# Shaping a nanobody against YbaB

A phenylalanine is the only aromatic residue at this site on YbaB, a DNA-binding protein from Actinomycetes. It sits on a helix among alanines, leucines and charged side chains. All structures and binding effects here were computed, and none is an experimental finding.

Target sequence: MDSAGFTDPEVAEMVEHLTRQQEEIAQVQRSVEAMLVKGSSRGREVVATVRGTGELAEVSIDPAALRRFDAHDLGTVVTEAVNDARRRLAKASEARFAPLLAVADRLA

Starting nanobody: QVQLVESGGGLVQAGDSLRLSCAASGRTSSSNSMGWFRQALGKEREFVAVISSSGDTTYYTDSVKGRFTISRDNAKNTVYLQMNSLKPEDTAVYYCARRDLLYDSGGRYILSKIYWGQGTQVTVSS

Here is the predicted structure of the unmutated complex.
Amino acid sequence: MDSAGFTDPEVAEMVEHLTRQQEEIAQVQRSVEAMLVKGSSRGREVVATVRGTGELAEVSIDPAALRRFDAHDLGTVVTEAVNDARRRLAKASEARFAPLLAVADRLA
Amino acid sequence: QVQLVESGGGLVQAGDSLRLSCAASGRTSSSNSMGWFRQALGKEREFVAVISSSGDTTYYTDSVKGRFTISRDNAKNTVYLQMNSLKPEDTAVYYCARRDLLYDSGGRYILSKIYWGQGTQVTVSS
Repeated sequence: MDSAGFTDPEVAEMVEHLTRQQEEIAQVQRSVEAMLVKGSSRGREVVATVRGTGELAEVSIDPAALRRFDAHDLGTVVTEAVNDARRRLAKASEARFAPLLAVADRLA
Repeated sequence: QVQLVESGGGLVQAGDSLRLSCAASGRTSSSNSMGWFRQALGKEREFVAVISSSGDTTYYTDSVKGRFTISRDNAKNTVYLQMNSLKPEDTAVYYCARRDLLYDSGGRYILSKIYWGQGTQVTVSS
């Protein structure tokens, strides 16, 4: 057998199929990375924004919270908002990746 | 490695219901998607339904919408397909599928290959 595999119709079809799968996955990955996802503390005193990459982009604190909470309690409320943002990011990412399960069937 | 074991297939009459189960075991990720495909004799395997890790996001192929419901029990690592109002065209081998989302050290999600079960036969007679 020689190296004529790329001219073989069965091999060429398999390569095309795998290429389409990789392109679909890459498109979803880019859409996830472009997300900005907000989470909040239970009382909405703090809003945290995370990037689709997981990086914390911003923490916004209601000025009233500075009067209501000491440093320790404010730290707890900030942590709550950040964790909520990360939970929402995970959920949104999973939702965007879930349809990729269907891609192998639809493009075959 | 991940192992998937389907159960619940069988022979039923048109209009009947069946519930398929698929238990996942082995090295699994909490972030994943699970779903069902089917393959009728002489046809290519086709997508039926998928559910996200949380269970909150589902998708169905058009021909089963309103009749089939996918759900999951994460404590049991199990996904279900409730099939109602079965029709002869639903006759197929049903395959469970799973794809894990893996988190790399660079902060990106990586998709695993698709893991497949061995299949369970569903036959709907008219």

Numbering is sequential along each chain, without an antibody scheme. Mutations are always in the binder, and each design was compared with the working design, the best up to that point.

## Design 1

The Ser31 to Tyr, Ser33 to Gly form was predicted to grip the target less tightly. In CDR1, Ser31 had hydrogen-bonded to target Glu94, and Ser33 had rested against target Ala98. No reliable pose emerged, perhaps because tyrosine overshot a short hydrogen bond or glycine gave up packing.

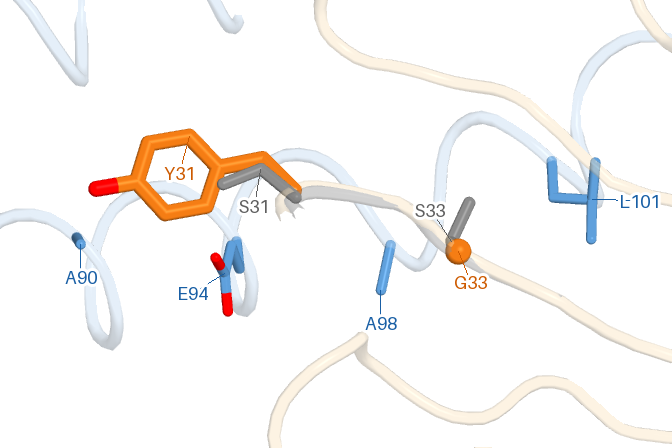
Ser31 to Tyr and Ser33 to Gly near target Glu94 and Ala98, with old side chains gray, new ones orange and target residues blue. Dashes in these pictures mark polar contacts in a single prediction; only those that persist from model to model count as bonds in the text.

## Design 2

With Gly35 to Trp and Arg98 to Met, the binder was expected to bind less tightly. These CDR1 and CDR3 positions had only grazed target Leu101. The variant could not be placed confidently, and tryptophan may have lacked room.

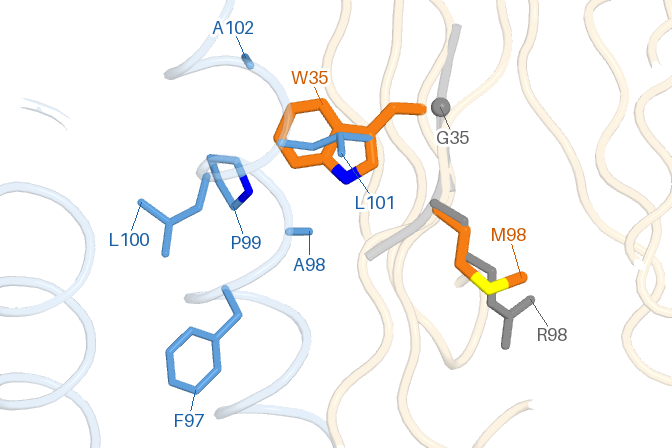
Gly35 to Trp and Arg98 to Met near target Leu101.

## Design 3

Ser52 to Thr, Tyr103 to Arg and Ile110 to Asn together helped predicted binding. In CDR2, Thr52 packed against target Glu94, which serine had only brushed. In CDR3, Arg103 turned a glancing contact into hydrogen bonds with the backbone of target Gly52 and Thr53, a loop whose carbonyls could suit arginine's donors. Position 110 had no lasting contact either way, while binder Tyr59 gained packing on target Ala98. All three mutations entered the working design, their shares unresolved.

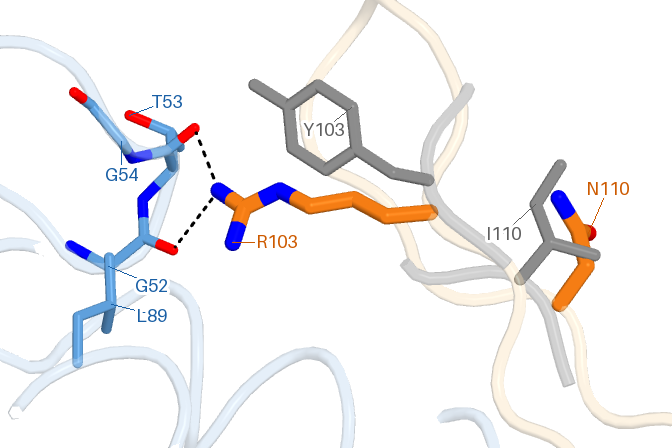
Tyr103 to Arg and Ile110 to Asn, with target Gly52, Thr53 and Gly54.

## Design 4

For Ser33 to Trp with Tyr109 to Leu, the predicted change was a decrease in binding. Ser33 had met target Ala98. In CDR3, Tyr109 had lain against target Val32, Ser93 and Phe97, its backbone hydrogen-bonded to target Gln29. The pose became uncertain, possibly through crowding at 33.

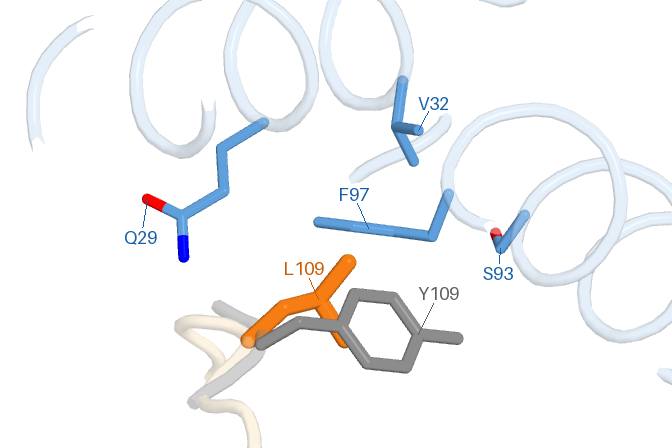
Tyr109 to Leu beside target Gln29, Val32, Ser93 and Phe97.

## Design 5

The Ser30 to Gly, Val50 to Ile form was predicted to grip more tightly. In CDR2, Ile50 reached target Ala98 as well as Leu101, its extra carbon plausibly filling nonpolar space. Gly30 in CDR1 gave up a marginal contact with target Glu94. Binder Tyr59 gained a hydrogen bond to the backbone of target Ala95, and binder Trp116 met target Asp105. Both mutations were kept.

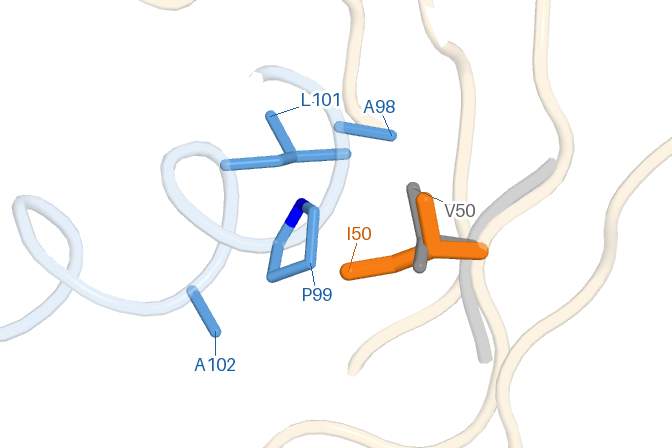
Val50 to Ile facing target Ala98 and Leu101.

## Design 6

With Leu111 to Val, the binder was expected to bind about as tightly. The shorter CDR3 side chain still touched target Ile25 and Phe97 but lost Leu100, suggesting that this last contact was dispensable. Leucine stayed.

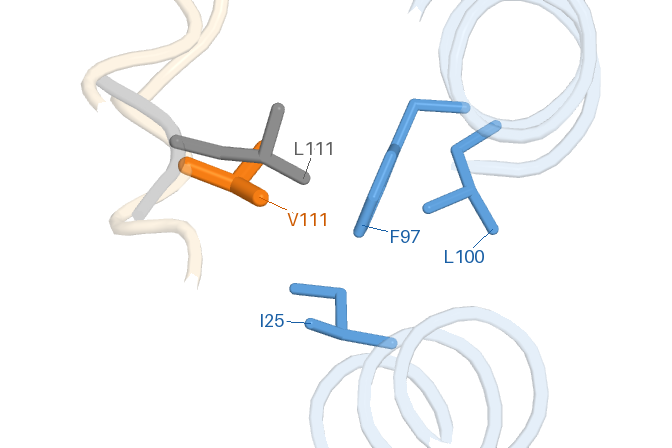
Leu111 to Val against target Ile25, Phe97 and Leu100.

## Design 7

Tyr109 to Thr with Leu111 to Val severely hindered predicted binding. Both original residues had covered target Phe97, and Tyr109 had also hydrogen-bonded to target Ser93. No dependable pose remained. Since valine alone had been neutral, suspicion fell on threonine or the combination.

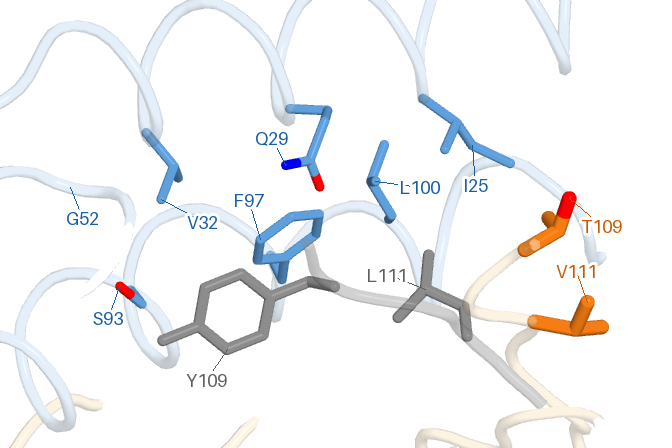
Tyr109 to Thr and Leu111 to Val around target Ile25, Ser93 and Phe97.

## Design 8

For Thr52 to Asp with Thr57 to Ile, the model gave a large decrease in binding. These CDR2 threonines had packed against target Glu94 and Ala95, respectively. The variant had no trustworthy placement. Repulsion between aspartate and the glutamate was plausible, though isoleucine could have contributed.

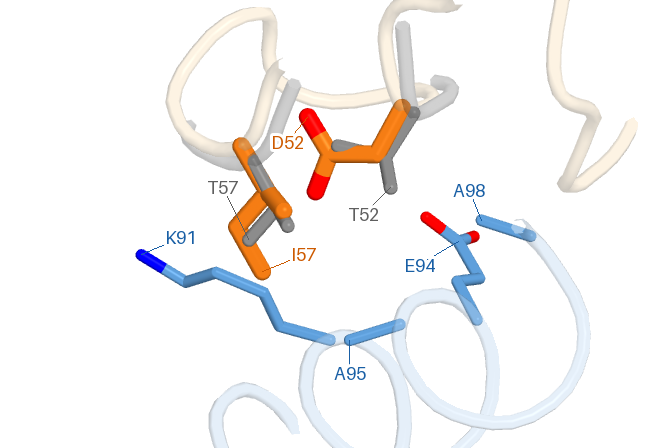
Thr52 to Asp and Thr57 to Ile near target Glu94 and Ala95.

## Design 9

The Ser33 to Leu, Arg99 to Phe, Arg103 to Asn form was predicted to grip far less tightly. Ser33 had touched target Ala98, while CDR3's Arg99 and Arg103 had hydrogen-bonded to the target backbone at Leu100 and Thr53, respectively. With the pose unresolved, added bulk could not be separated from lost hydrogen bonding.

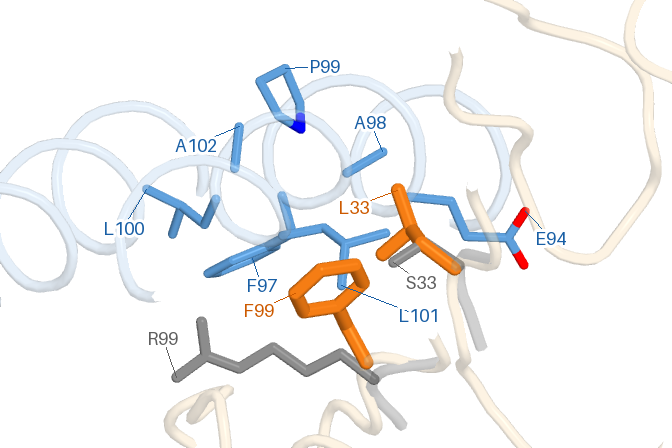
Ser33 to Leu and Arg99 to Phe near target Ala98 and Leu100.

## Design 10

With Arg108 to Thr, Leu111 to Lys and Ile114 to Val, the binder was expected to bind much less tightly. In CDR3, Arg108 had formed a salt bridge with target Glu33, Leu111 had covered target Ile25, Phe97 and Leu100, and Ile114 had met target Leu101 and Ala104. No convincing pose survived. Removing an ion pair and charging a hydrophobic contact were both likely costs.

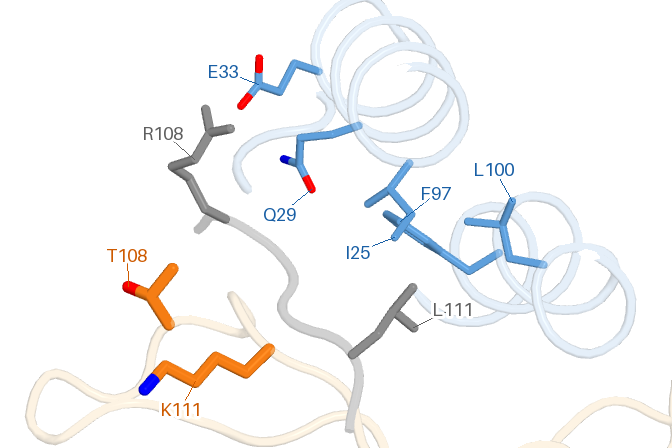
Arg108 to Thr and Leu111 to Lys near target Glu33, Ile25 and Phe97.

## Design 11

Ser33 to Arg with Arg103 to Asn greatly hindered predicted binding, and the pose was unreliable. Arginine may have fitted poorly where serine met target Ala98, and asparagine may have been too short to reach the backbone of target Thr53.

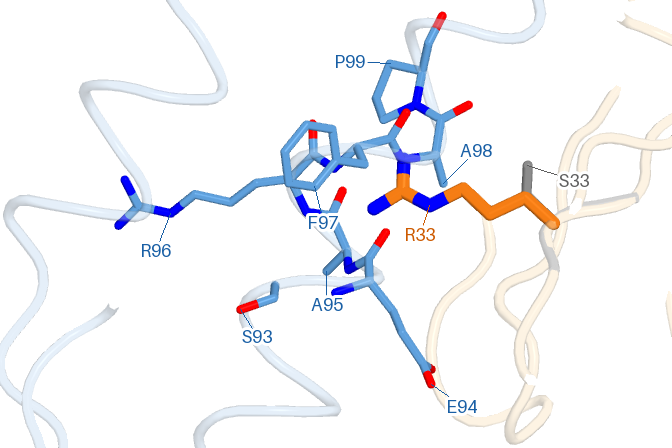
Ser33 to Arg near target Glu94 and Ala98.

## Design 12

For Tyr109 to Thr alone, the computed change was a steep decrease in binding, with no settled pose. This mutation was therefore enough to account for design 7. In this background, the ring's packing on target Ser93 and Phe97, or its hydrogen bond to Ser93, apparently mattered.

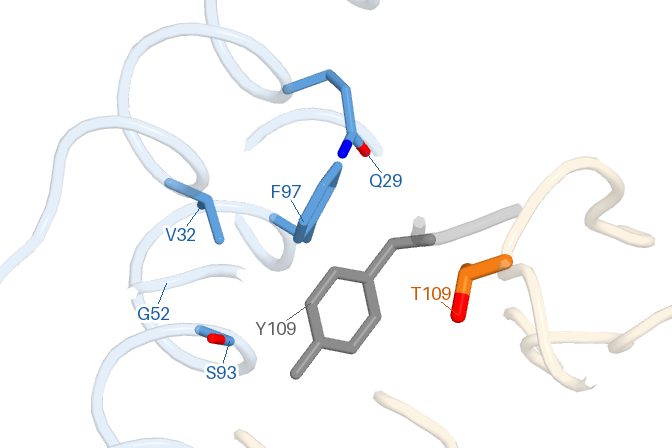
Tyr109 to Thr beside target Gln29, Ser93 and Phe97.

## Design 13

The Ser31 to Ile, Ile50 to Val form was predicted to grip far less tightly and could not be positioned reliably. Ser31 had touched target Glu94, and Ile50 target Ala98 and Leu101. Valine had been workable earlier, so placing a hydrophobic residue beside the glutamate was the likelier, though unproven, cause.

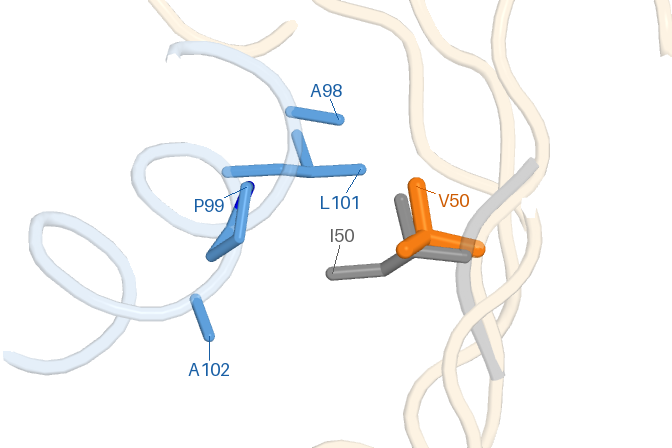
Ile50 to Val facing target Ala98 and Leu101.

## Design 14

With Tyr109 to Thr and Lys113 to Pro, the binder was expected to bind more tightly. Thr109 lost target Ser93 but kept the backbone hydrogen bond to target Gln29 and the packing on Phe97. Binder Ser53 and Asn110 gained hydrogen bonds to target Glu94 and Gln29, respectively.

Only the proline distinguished this from design 12, yet neither residue at 113 held a steady target contact. Proline may have stiffened CDR3 into a shape that accommodated threonine. Both mutations were carried forward.

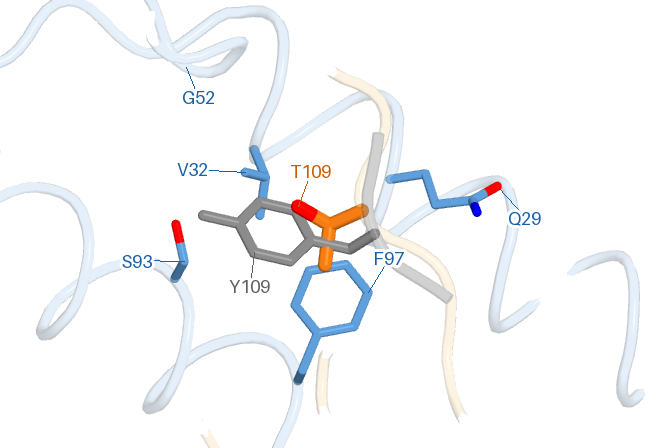
Tyr109 to Thr with target Gln29, Val32 and Phe97.

## Design 15

For this binder, Arg99 to Gln helped predicted binding. Arginine had hydrogen-bonded to the backbone of target Leu100 and packed against target Leu101, which glutamine merely skimmed. Framework Arg45 gained packing and a salt bridge with target Asp105, and binder Leu101 reached target Ser93.

Meanwhile, binder Phe37 lost target Ala102, Ile50 lost target Ala98, and Tyr59 lost its hydrogen bond to target Ala95. The smaller, neutral side chain may have let the interface resettle favorably. It joined the working design.

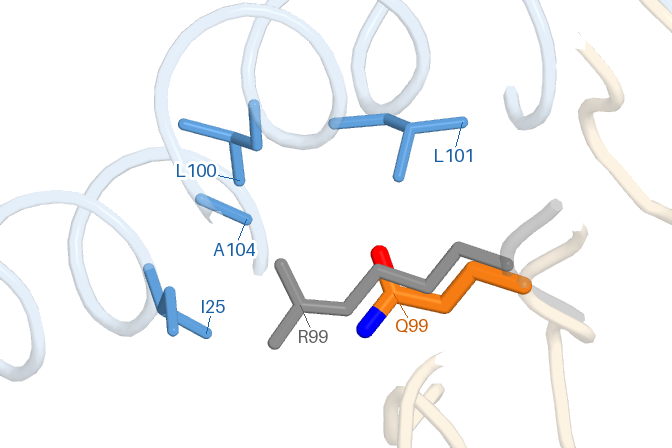
Arg99 to Gln near target Leu100 and Leu101.

## Design 16

For Asn32 to Tyr with Gly107 to Ala, the predicted change was a large decrease in binding. CDR1 position 32 still only brushed target Glu94, while Ala107 in CDR3 packed against target Thr53, which glycine had grazed. Binder Tyr59 regained its hydrogen bond to target Ala95, but Arg103 lost packing on target Thr53, and Phe37 and Arg45 lost packing on target Asp105. These shifts did not clearly explain so large a drop.

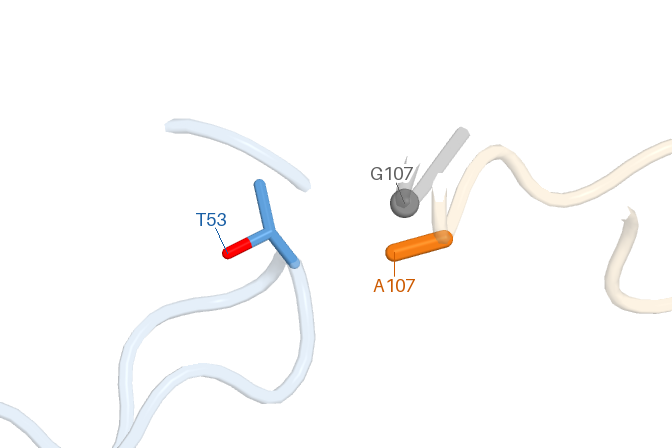
Gly107 to Ala beside target Thr53.

## What the predictions favor

Design 15 was best overall, with a confidently modelled interface and far better predicted binding than the start. It carried Gly30, Ile50, Thr52, Gln99, Arg103, Thr109, Asn110 and Pro113.

Final sequence: QVQLVESGGGLVQAGDSLRLSCAASGRTSGSNSMGWFRQALGKEREFVAIITSSGDTTYYTDSVKGRFTISRDNAKNTVYLQMNSLKPEDTAVYYCARQDLLRDSGGRTNLSPIYWGQGTQVTVSS

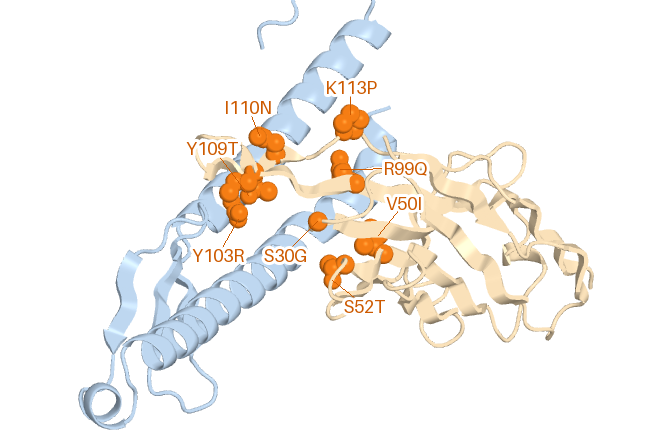
The final complex, with the target pale blue, the binder pale orange and side chains that differ from the start as orange spheres.

The predictions favored nonpolar cover for the target's Ile25, Phe97, Leu101 and Ala102, supplied by binder Phe37, Phe47, Ile50, Leu101, Leu111 and Ile114, with Tyr59 over target Ala98 and Pro99. Target Glu94 suited small hydroxyl residues at binder 31 and 52 to 54. Around these, binder Arg108, Arg45 and Asp56 paired with target Glu33, Asp105 and Lys91, respectively. Binder Arg103 hydrogen-bonded to the backbone of target Thr53, and Thr109 and Asn110 to target Gln29.

Mutations to avoid, though tested only in combinations, included replacing binder Ser31, Ser33 or Arg103, adding bulk at 32, 35 or 107, and placing an acid at 52 or a charge at 111. Shrinking binder Tyr109 to threonine was favored only alongside Pro113.